# Side-chain swaps in a minibinder for ribosomal protein bS6

The target is the bacterial small ribosomal subunit protein bS6.

Target sequence: MLREYDFTIITKGDLVESEHHKVLQGYENLMTIKGGEILKRDDWGSKRLAYPIGKSFRGNYVNYDFVGAPDSVAEMERLMRIDDNVLRYLVVRMDEESDGAIDVSARKAELAKQDREAKEAEMKRRKE

Starting binder sequence: SREEAEEELEELEELADELEEKADKLRELGNEEAAEILERVVEIAREMGITVPEEVYEDPEYIDLLAVLIRKLIRYIRRRERAIAEEIEAMQ

Modelled complex:
């Protein structure tokens, strides 16, 4: 049964664009096997690391919301743990067992609403 | 029951407010007090049944993911709040 995930991957900041794309494409392919679908990709950009990792002082952060098979996620995590181009990752399952089958269109609409609300809340805090 | 659902909504909103405060504090203070924030955020995640890898709270290099973890927990809470609000509406 497909589950919904909120997934962040941090890759080496010194990857040239073609290598960065290739790394992400590999994980995107795994997200979409067995009927999975990427709901949203957010490139959060290059960020300075609190601790340099290897030769990297910066990481490239990308966030995915996707629907995928749990065993595909387990394989992604296994590969990311040994992938020299992946500095860190975090995967959180977002659905409940009681949700049943995931309505992709509804989830995409919900994600857009959440982003709008988060931007409004951030703007409100900055004005205070 | 409606009463139980309303109590859960209030508890979730209090947790979301706390997580927003921790995120603000983290942005303000940098990494020096991140360990205390991490411990509390991991505790909140555990209470919600979300698994956080143990390396996150034992390895200072994982502090780069703390703001990310807070964001994901808040998104999860908002999802739960919407679901509960729909349940309450259906109980009319």
């Amino acid at each position: 049964m497909l589950r919904e995930y909120d997934f962040t991957i941090i890759t080496k900041g010194d990857l040239v664009e073609s290598e960065h794309h290739k790394v992400l494409q590999g994980y995107e392919n795994l997200m979409t096997i067995k009927g999975g679908e990427i709901l949203k990709r957010d490139d959060w950009g290059s960020k300075r690391l609190a601790y340099p990792i290897g030769k990297s002082f910066r990481g490239n952060y990308v966030n995915y919301d996707f629907v995928g098979a749990p065993d595909s996620v387990a394989e992604m995590e296994r590969l990311m743990r040994i992938d020299d181009n992946v500095l860190r990752y975090l995967v959180v399952r977002m659905d409940e067992e009681s949700d049943g089958a995931i309505d992709v269109s509804a989830r995409k609409a919900e994600l857009a609403k959440q982003d709008r609300e988060a931007k409004e809340a951030e703007m409100k805090r900055r004005k205070e | 029951s409606r009463e139980e659902a309303e109590e859960e909504l209030e508890e979730l909103e209090e947790l979301a407010d706390e997580l927003e405060e921790k995120a603000d504090k983290l942005r303000e203070l940098g990494n020096e007090e991140a360990a205390e924030i991490l411990e509390r955020v991991v505790e909140i995640a555990r209470e919600m049944g979300i698994t956080v890898p143990e390396e996150v709270y034992e390895d200072p290099e994982y502090i780069d993911l703390l703001a990310v973890l807070i964001r994901k927990l808040i998104r999860y809470i908002r999802r739960r709040e919407r679901a509960i609000a729909e349940e309450i509406e259906a109980m009319q």

Every structure and binding outcome here is a computer prediction, not a measurement.

## D64→A/K72→F

Does predicted binding drop with D64→A/K72→F? Yes, sharply, and no reliable pose remains. Binder D64 hydrogen-bonds to the backbone of target A50, while binder K72 forms a salt bridge with target D6 and hydrogen-bonds to T8 and N63. Neither new side chain can supply those bonds, though either swap could be responsible. The starting design stays the baseline.

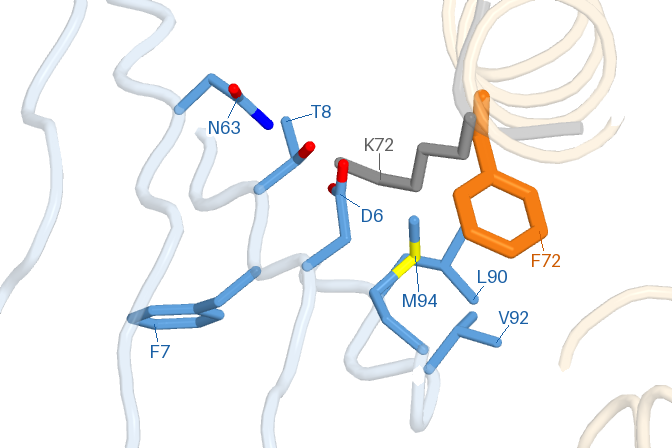
K72→F near target D6, T8 and N63, with the old side chain gray, the new one orange and target residues blue. Throughout, dashed lines are the polar contacts of just the one model drawn; some don't hold up in repeat predictions, and the text doesn't count them.

## V68→L/L69→F

Does V68→L/L69→F favour or disfavour binding? It favours predicted binding, and this variant becomes the baseline. Both positions lie on the binder's fourth helix. L68 keeps valine's contacts with target T8 and Y61 and adds W44 and L90, while F69 extends from target L90 to V92. Larger hydrophobic side chains probably cover this face of the target's sheet more fully.

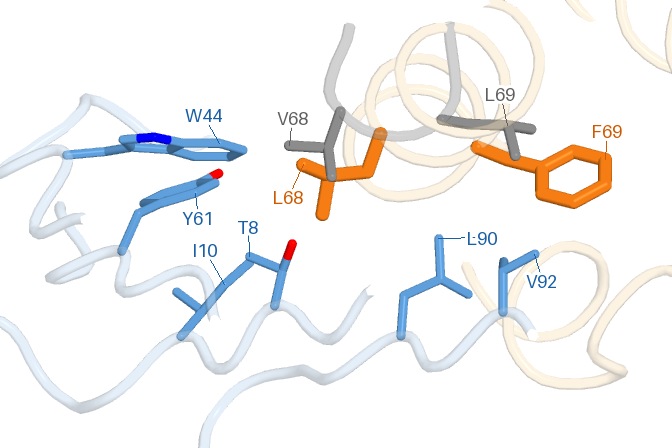
V68→L/L69→F with target T8, W44, Y61, L90 and V92.

## E54→L/F69→M

How does predicted affinity change with E54→L/F69→M? It falls. Neither residue at binder position 54 holds a steady target contact, and M69 still meets target L90 and V92. Flexible methionine may fit less snugly than a ring, but the contacts cannot assign the loss to either swap.

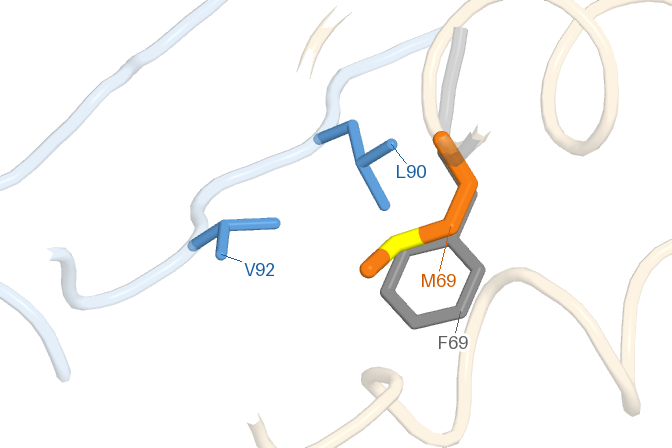
F69→M beside target L90 and V92.

## E54→F/D64→N/L65→I/R79→L

Could E54→F/D64→N/L65→I/R79→L boost binding? No, predicted binding falls steeply, leaving no dependable pose. Binder R79 gives up the charge that pairs with target E4. The swaps at 64 and 65 also alter side chains resting against target A50 and R88, so there are several suspects.

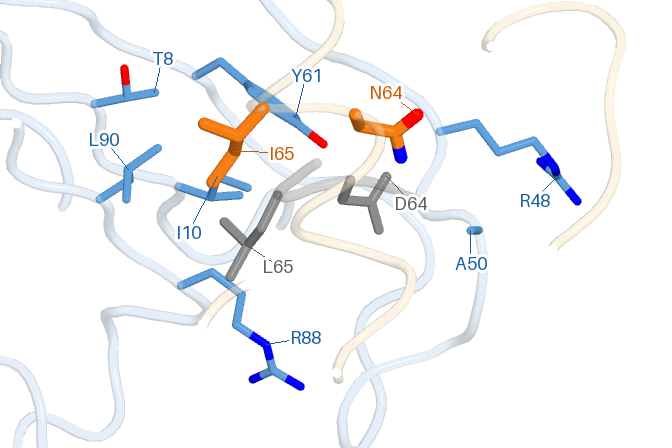
D64→N/L65→I near target A50, R88 and L90.

## R71→E

Does R71→E help or harm? It harms predicted binding badly. Binder R71, on the fourth helix, lies against target W44, whereas glutamate only grazes it. A long, positive side chain suits the electron-rich face of a tryptophan ring, which may explain why a shorter, negative one fares poorly.

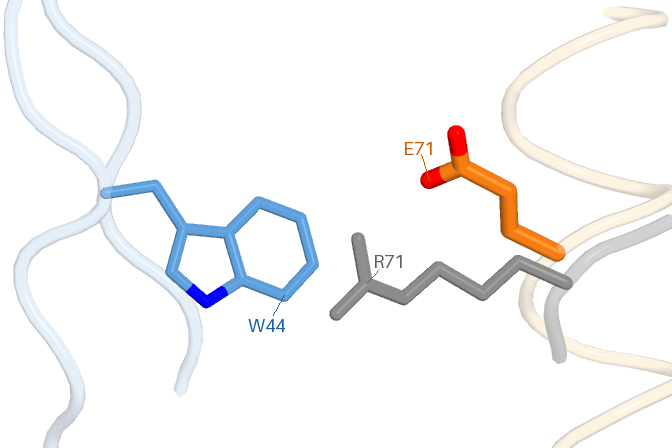
R71→E beside target W44.

## E58→G/F69→I/R71→K/R80→L

Does binding drop with E58→G/F69→I/R71→K/R80→L? Yes, the predicted drop is large, and the binder cannot be placed with confidence. Glycine removes binder E58's salt bridge to target R81 and may loosen the third helix. The side chains covering target L90, V92 and W44 change too, so no single cause stands out.

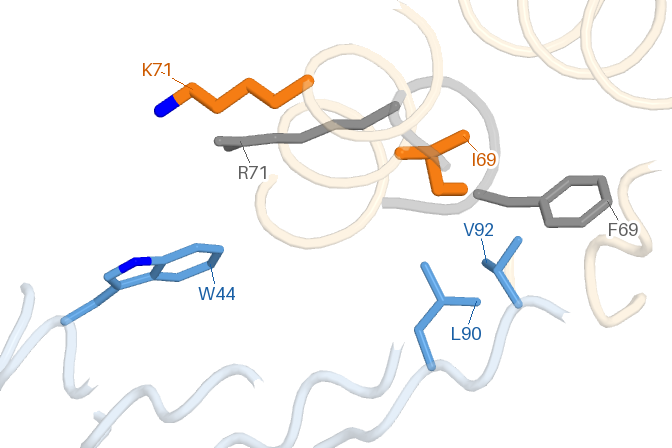
F69→I/R71→K with target W44, L90 and V92.

## R82→E

Is R82→E favourable or unfavourable? It is strongly unfavourable in the prediction, with no trustworthy pose. Binder R82, late in the fourth helix, touches target Q114 in the baseline and pairs with target E110 and E117 in the starting design. A negative charge here is plausibly repelled by those glutamates.

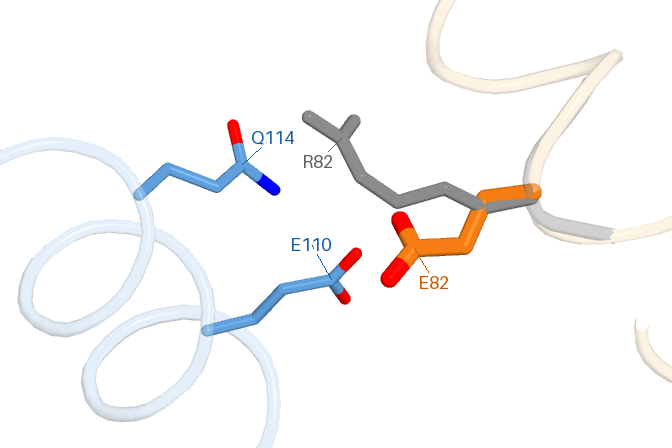
R82→E near target E110 and Q114, with the variant laid onto the earlier design's pose.

## L68→F/R75→I/R79→H/R82→I

What happens to predicted affinity with L68→F/R75→I/R79→H/R82→I? It falls a long way, and the binder shifts position. Salt bridges from binder R75 to target D6 and D65, and from binder R79 to target E4, disappear. Binder F68 leaves target T8 and L90, while the other new residues settle along the target's helix from E110 to A118. These new contacts apparently cannot replace the hold on the sheet.

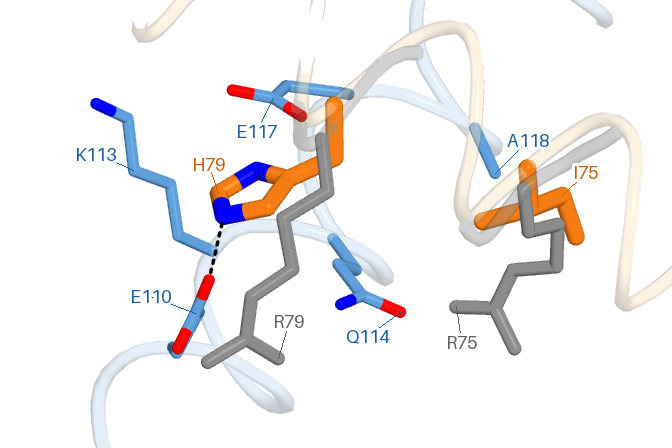
R75→I/R79→H near target E110, Q114, E117 and A118, with the old binder laid onto the new pose.

## E55→Q/D64→V/L68→K/R71→Y

Might E55→Q/D64→V/L68→K/R71→Y strengthen binding? No, binding is expected to be much weaker, and the pose is uncertain. Binder E55 loses the charge that pairs with target R81, and V64 has no side-chain oxygen for the backbone of target A50. Lysine also brings a charge to the largely hydrophobic site around target W44 and L90. Any of the swaps may contribute.

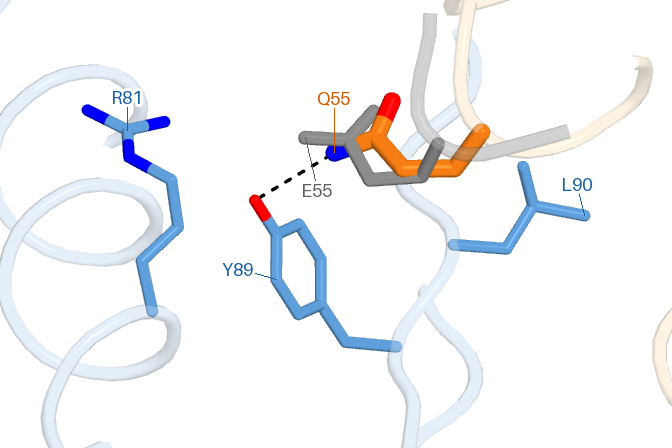
E55→Q near target R81, Y89 and L90.

## F69→I

Is F69→I a help or a hindrance? A hindrance, by the prediction. Binder I69 keeps target L90 but no longer reaches V92, and elsewhere binder E55 loses its salt bridge to target R81. The smaller, branched side chain seems to fill this patch less well than phenylalanine.

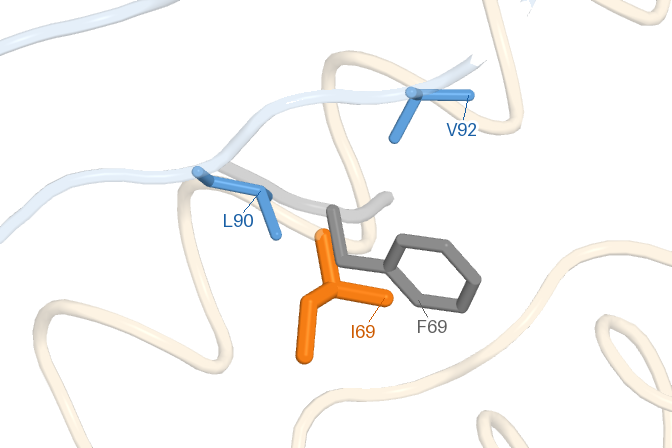
F69→I beside target L90 and V92.

## F69→Y

Does predicted binding drop with F69→Y? Yes, it does. Binder Y69 still contacts target L90 and V92, although binder P53 slips off V92. Since tyrosine adds only a hydroxyl, that polar group may sit poorly in these hydrophobic surroundings. A ring alone appears not to be enough.

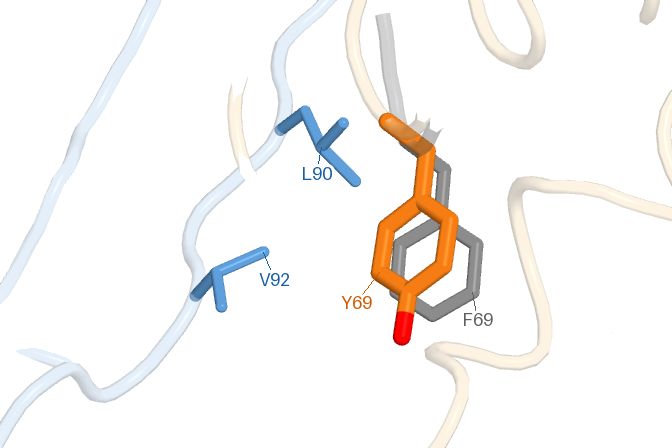
F69→Y beside target L90 and V92.

## E58→G/R82→E

Does E58→G/R82→E work for or against binding? The prediction goes heavily against it, with no credible pose. Binder E58's salt bridge to target R81 is removed, and position 82 again turns negative near target E110. R82→E causes a large loss by itself, so the cost of glycine remains unknown.

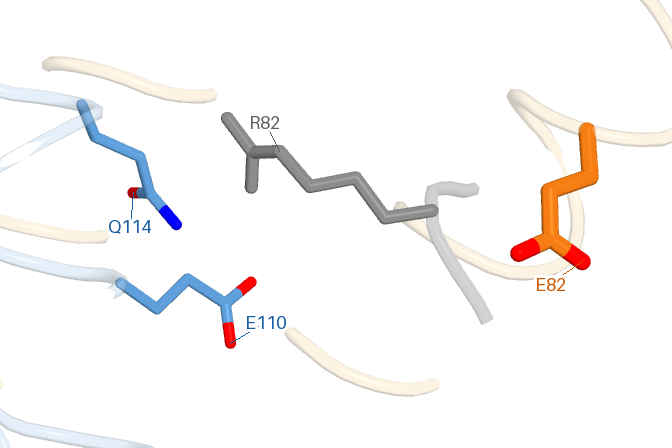
R82→E near target E110 and Q114, with the variant laid onto the earlier design's pose.

## D59→W/E61→F/R75→Y/R79→L

Where does predicted affinity go with D59→W/E61→F/R75→Y/R79→L? Far down, and the placement becomes unreliable. The binder loses the arginines that pair with target D6, D65 and E4, while its loop beside target Y51 gains bulky rings. Leaving those acidic target residues without partners is a plausible, unisolated cause.

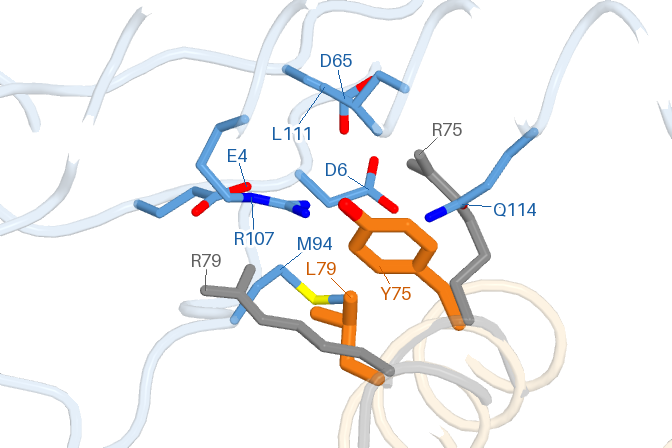
R75→Y/R79→L near target E4, D6, D65 and R107, with the variant laid onto the earlier design's pose.

## P53→N/E61→L/L65→E/Y76→F

Could P53→N/E61→L/L65→E/Y76→F improve binding? No, computed binding weakens greatly, and no convincing pose emerges. Polar residues replace binder P53, which rests on target L90 and V92, and binder L65, which meets target R88. Binder Y76 also loses the hydroxyl available to bond with target E96. Their separate costs cannot be told apart.

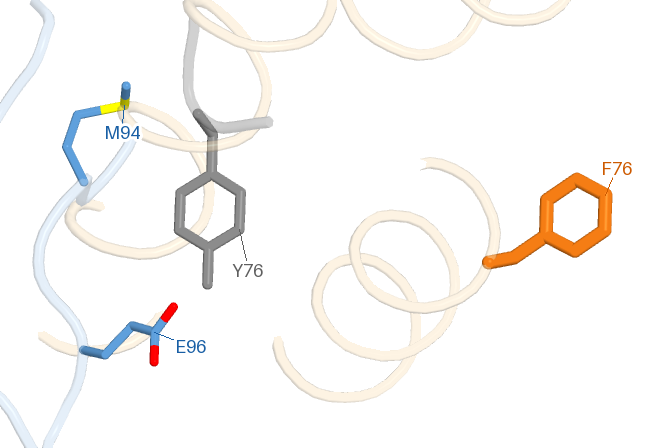
Y76→F near target M94 and E96, with the variant laid onto the earlier design's pose.

## L65→Q

Does L65→Q help or hurt? It hurts predicted binding severely, leaving the pose unresolved. Binder L65, early in the fourth helix, leans against target R88. Arginine has a hydrocarbon stem as well as a charged tip, and leucine probably supplies a nonpolar fit there that glutamine cannot.

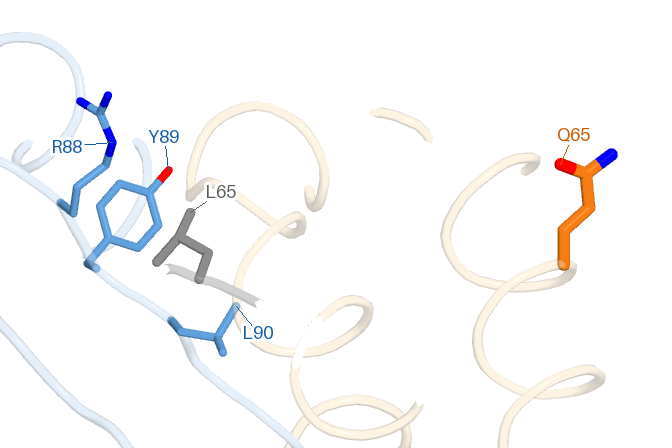
L65→Q near target R88, Y89 and L90, with the variant laid onto the earlier design's pose.

## R46→E

Does predicted binding drop with R46→E? No, it climbs, and this variant becomes the baseline. Position 46, in the binder's second helix, has no lasting target contact before or after. Elsewhere, binder D59 gains a salt bridge to target R88, binder L29 and P60 meet target A50 and Y51 respectively, and binder N31 loses its hydrogen bond to Y51. The benefit seems indirect, and the contacts leave its cause open.

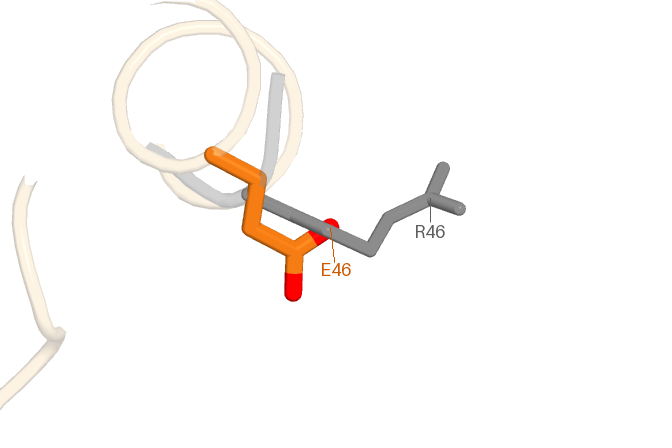
R46→E, with no target residue close enough to be drawn.

## L65→F

Does L65→F favour or disfavour binding? It disfavours predicted binding. Binder F65 still touches target R88, but binder D64 loses a hydrogen bond to the backbone of target Y51, and binder P53 leaves target V92. The larger ring may nudge its neighbours out of place. Taken with L65→Q, this suggests that both size and nonpolar character matter here.

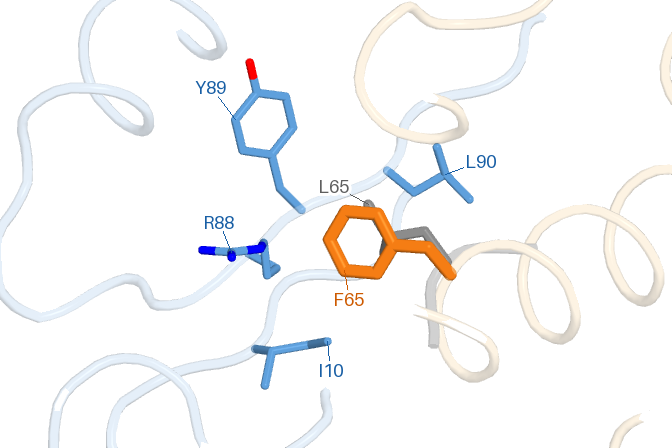
L65→F near target I10, R88, Y89 and L90.

## K25→E/E28→D/I50→V/E87→R

How does predicted affinity respond to K25→E/E28→D/I50→V/E87→R? It rises, making this variant the baseline. Binder positions 25, 28 and 87 make no steady target contact, and loop residue V50 only brushes target V92, much as isoleucine does. Binder D64 gains contact with target L49, while some contacts elsewhere vanish. This does not explain the gain, and no one swap can take credit.

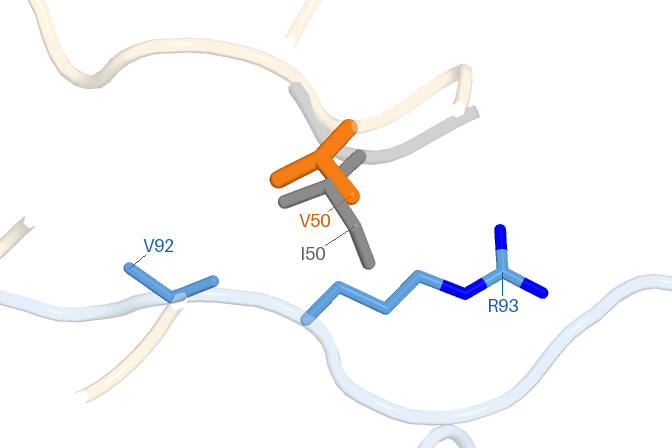
I50→V near target V92 and R93.

## I63→L/L65→K/R71→F/Y76→F

Could I63→L/L65→K/R71→F/Y76→F boost binding? No, the prediction is far worse and gives no secure pose, so the baseline stands. Binder K65 would put a positive charge beside target R88, and F71 removes the one beside target W44. Either could be costly, as could the changes facing target A50 and M94.

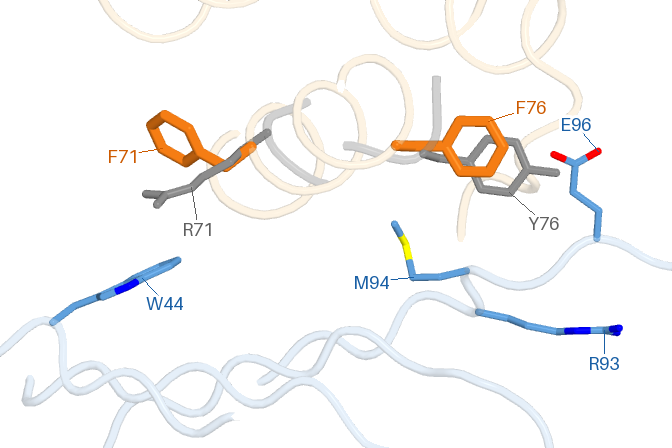
R71→F/Y76→F with target W44, M94 and E96.

## What the target wants from a binder

The best design carries K25→E/E28→D/R46→E/I50→V/V68→L/L69→F/E87→R. Its modelled interface is confident, and its predicted binding is far better than the starting design's.

Final binder sequence: SREEAEEELEELEELADELEEKADELRDLGNEEAAEILERVVEIAEEMGVTVPEEVYEDPEYIDLLALFIRKLIRYIRRRERAIAERIEAMQ

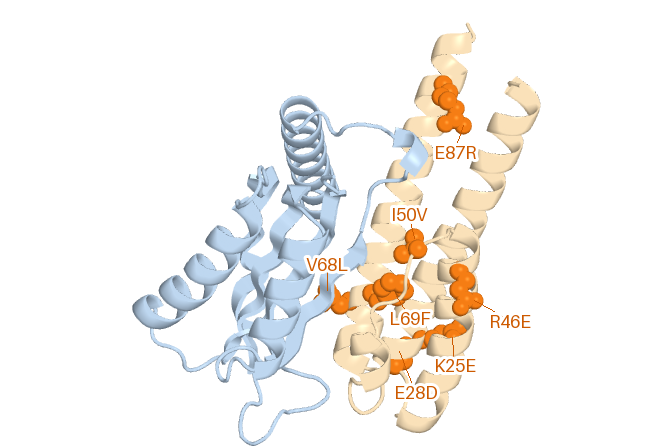
The whole final complex, with the target pale blue, the binder pale orange and side chains that differ from the start as orange spheres.

The predictions favour a well-fitted hydrophobic centre on the binder's fourth helix: L65 against target R88, L68 over target T8, W44 and L90, and F69 over target L90 and V92, assisted by binder P53. Phenylalanine beats isoleucine and tyrosine at 69, while leucine beats glutamine and phenylalanine at 65.

Along the same helix, they favour long, positive side chains. Binder R71 lies on target W44, K72 and R75 pair with target D6, R79 with target E4 and D99, and R82 with target E110. On the other flank, acidic binder residues meet the target's arginines: E54, E55 and E58 at R81, and D59 and D64 at R88, with D64 also bonding to the backbone of target A50 and Y51. Support for most of these pairings comes from modelled contacts and combined swaps, so their individual worth is uncertain.

Positions away from the interface can also improve predicted binding, as R46→E shows. The clearest things to avoid are a negative charge at binder position 71 or 82, a polar or oversized residue at 65, and wholesale replacement of the charged side chains around the hydrophobic centre.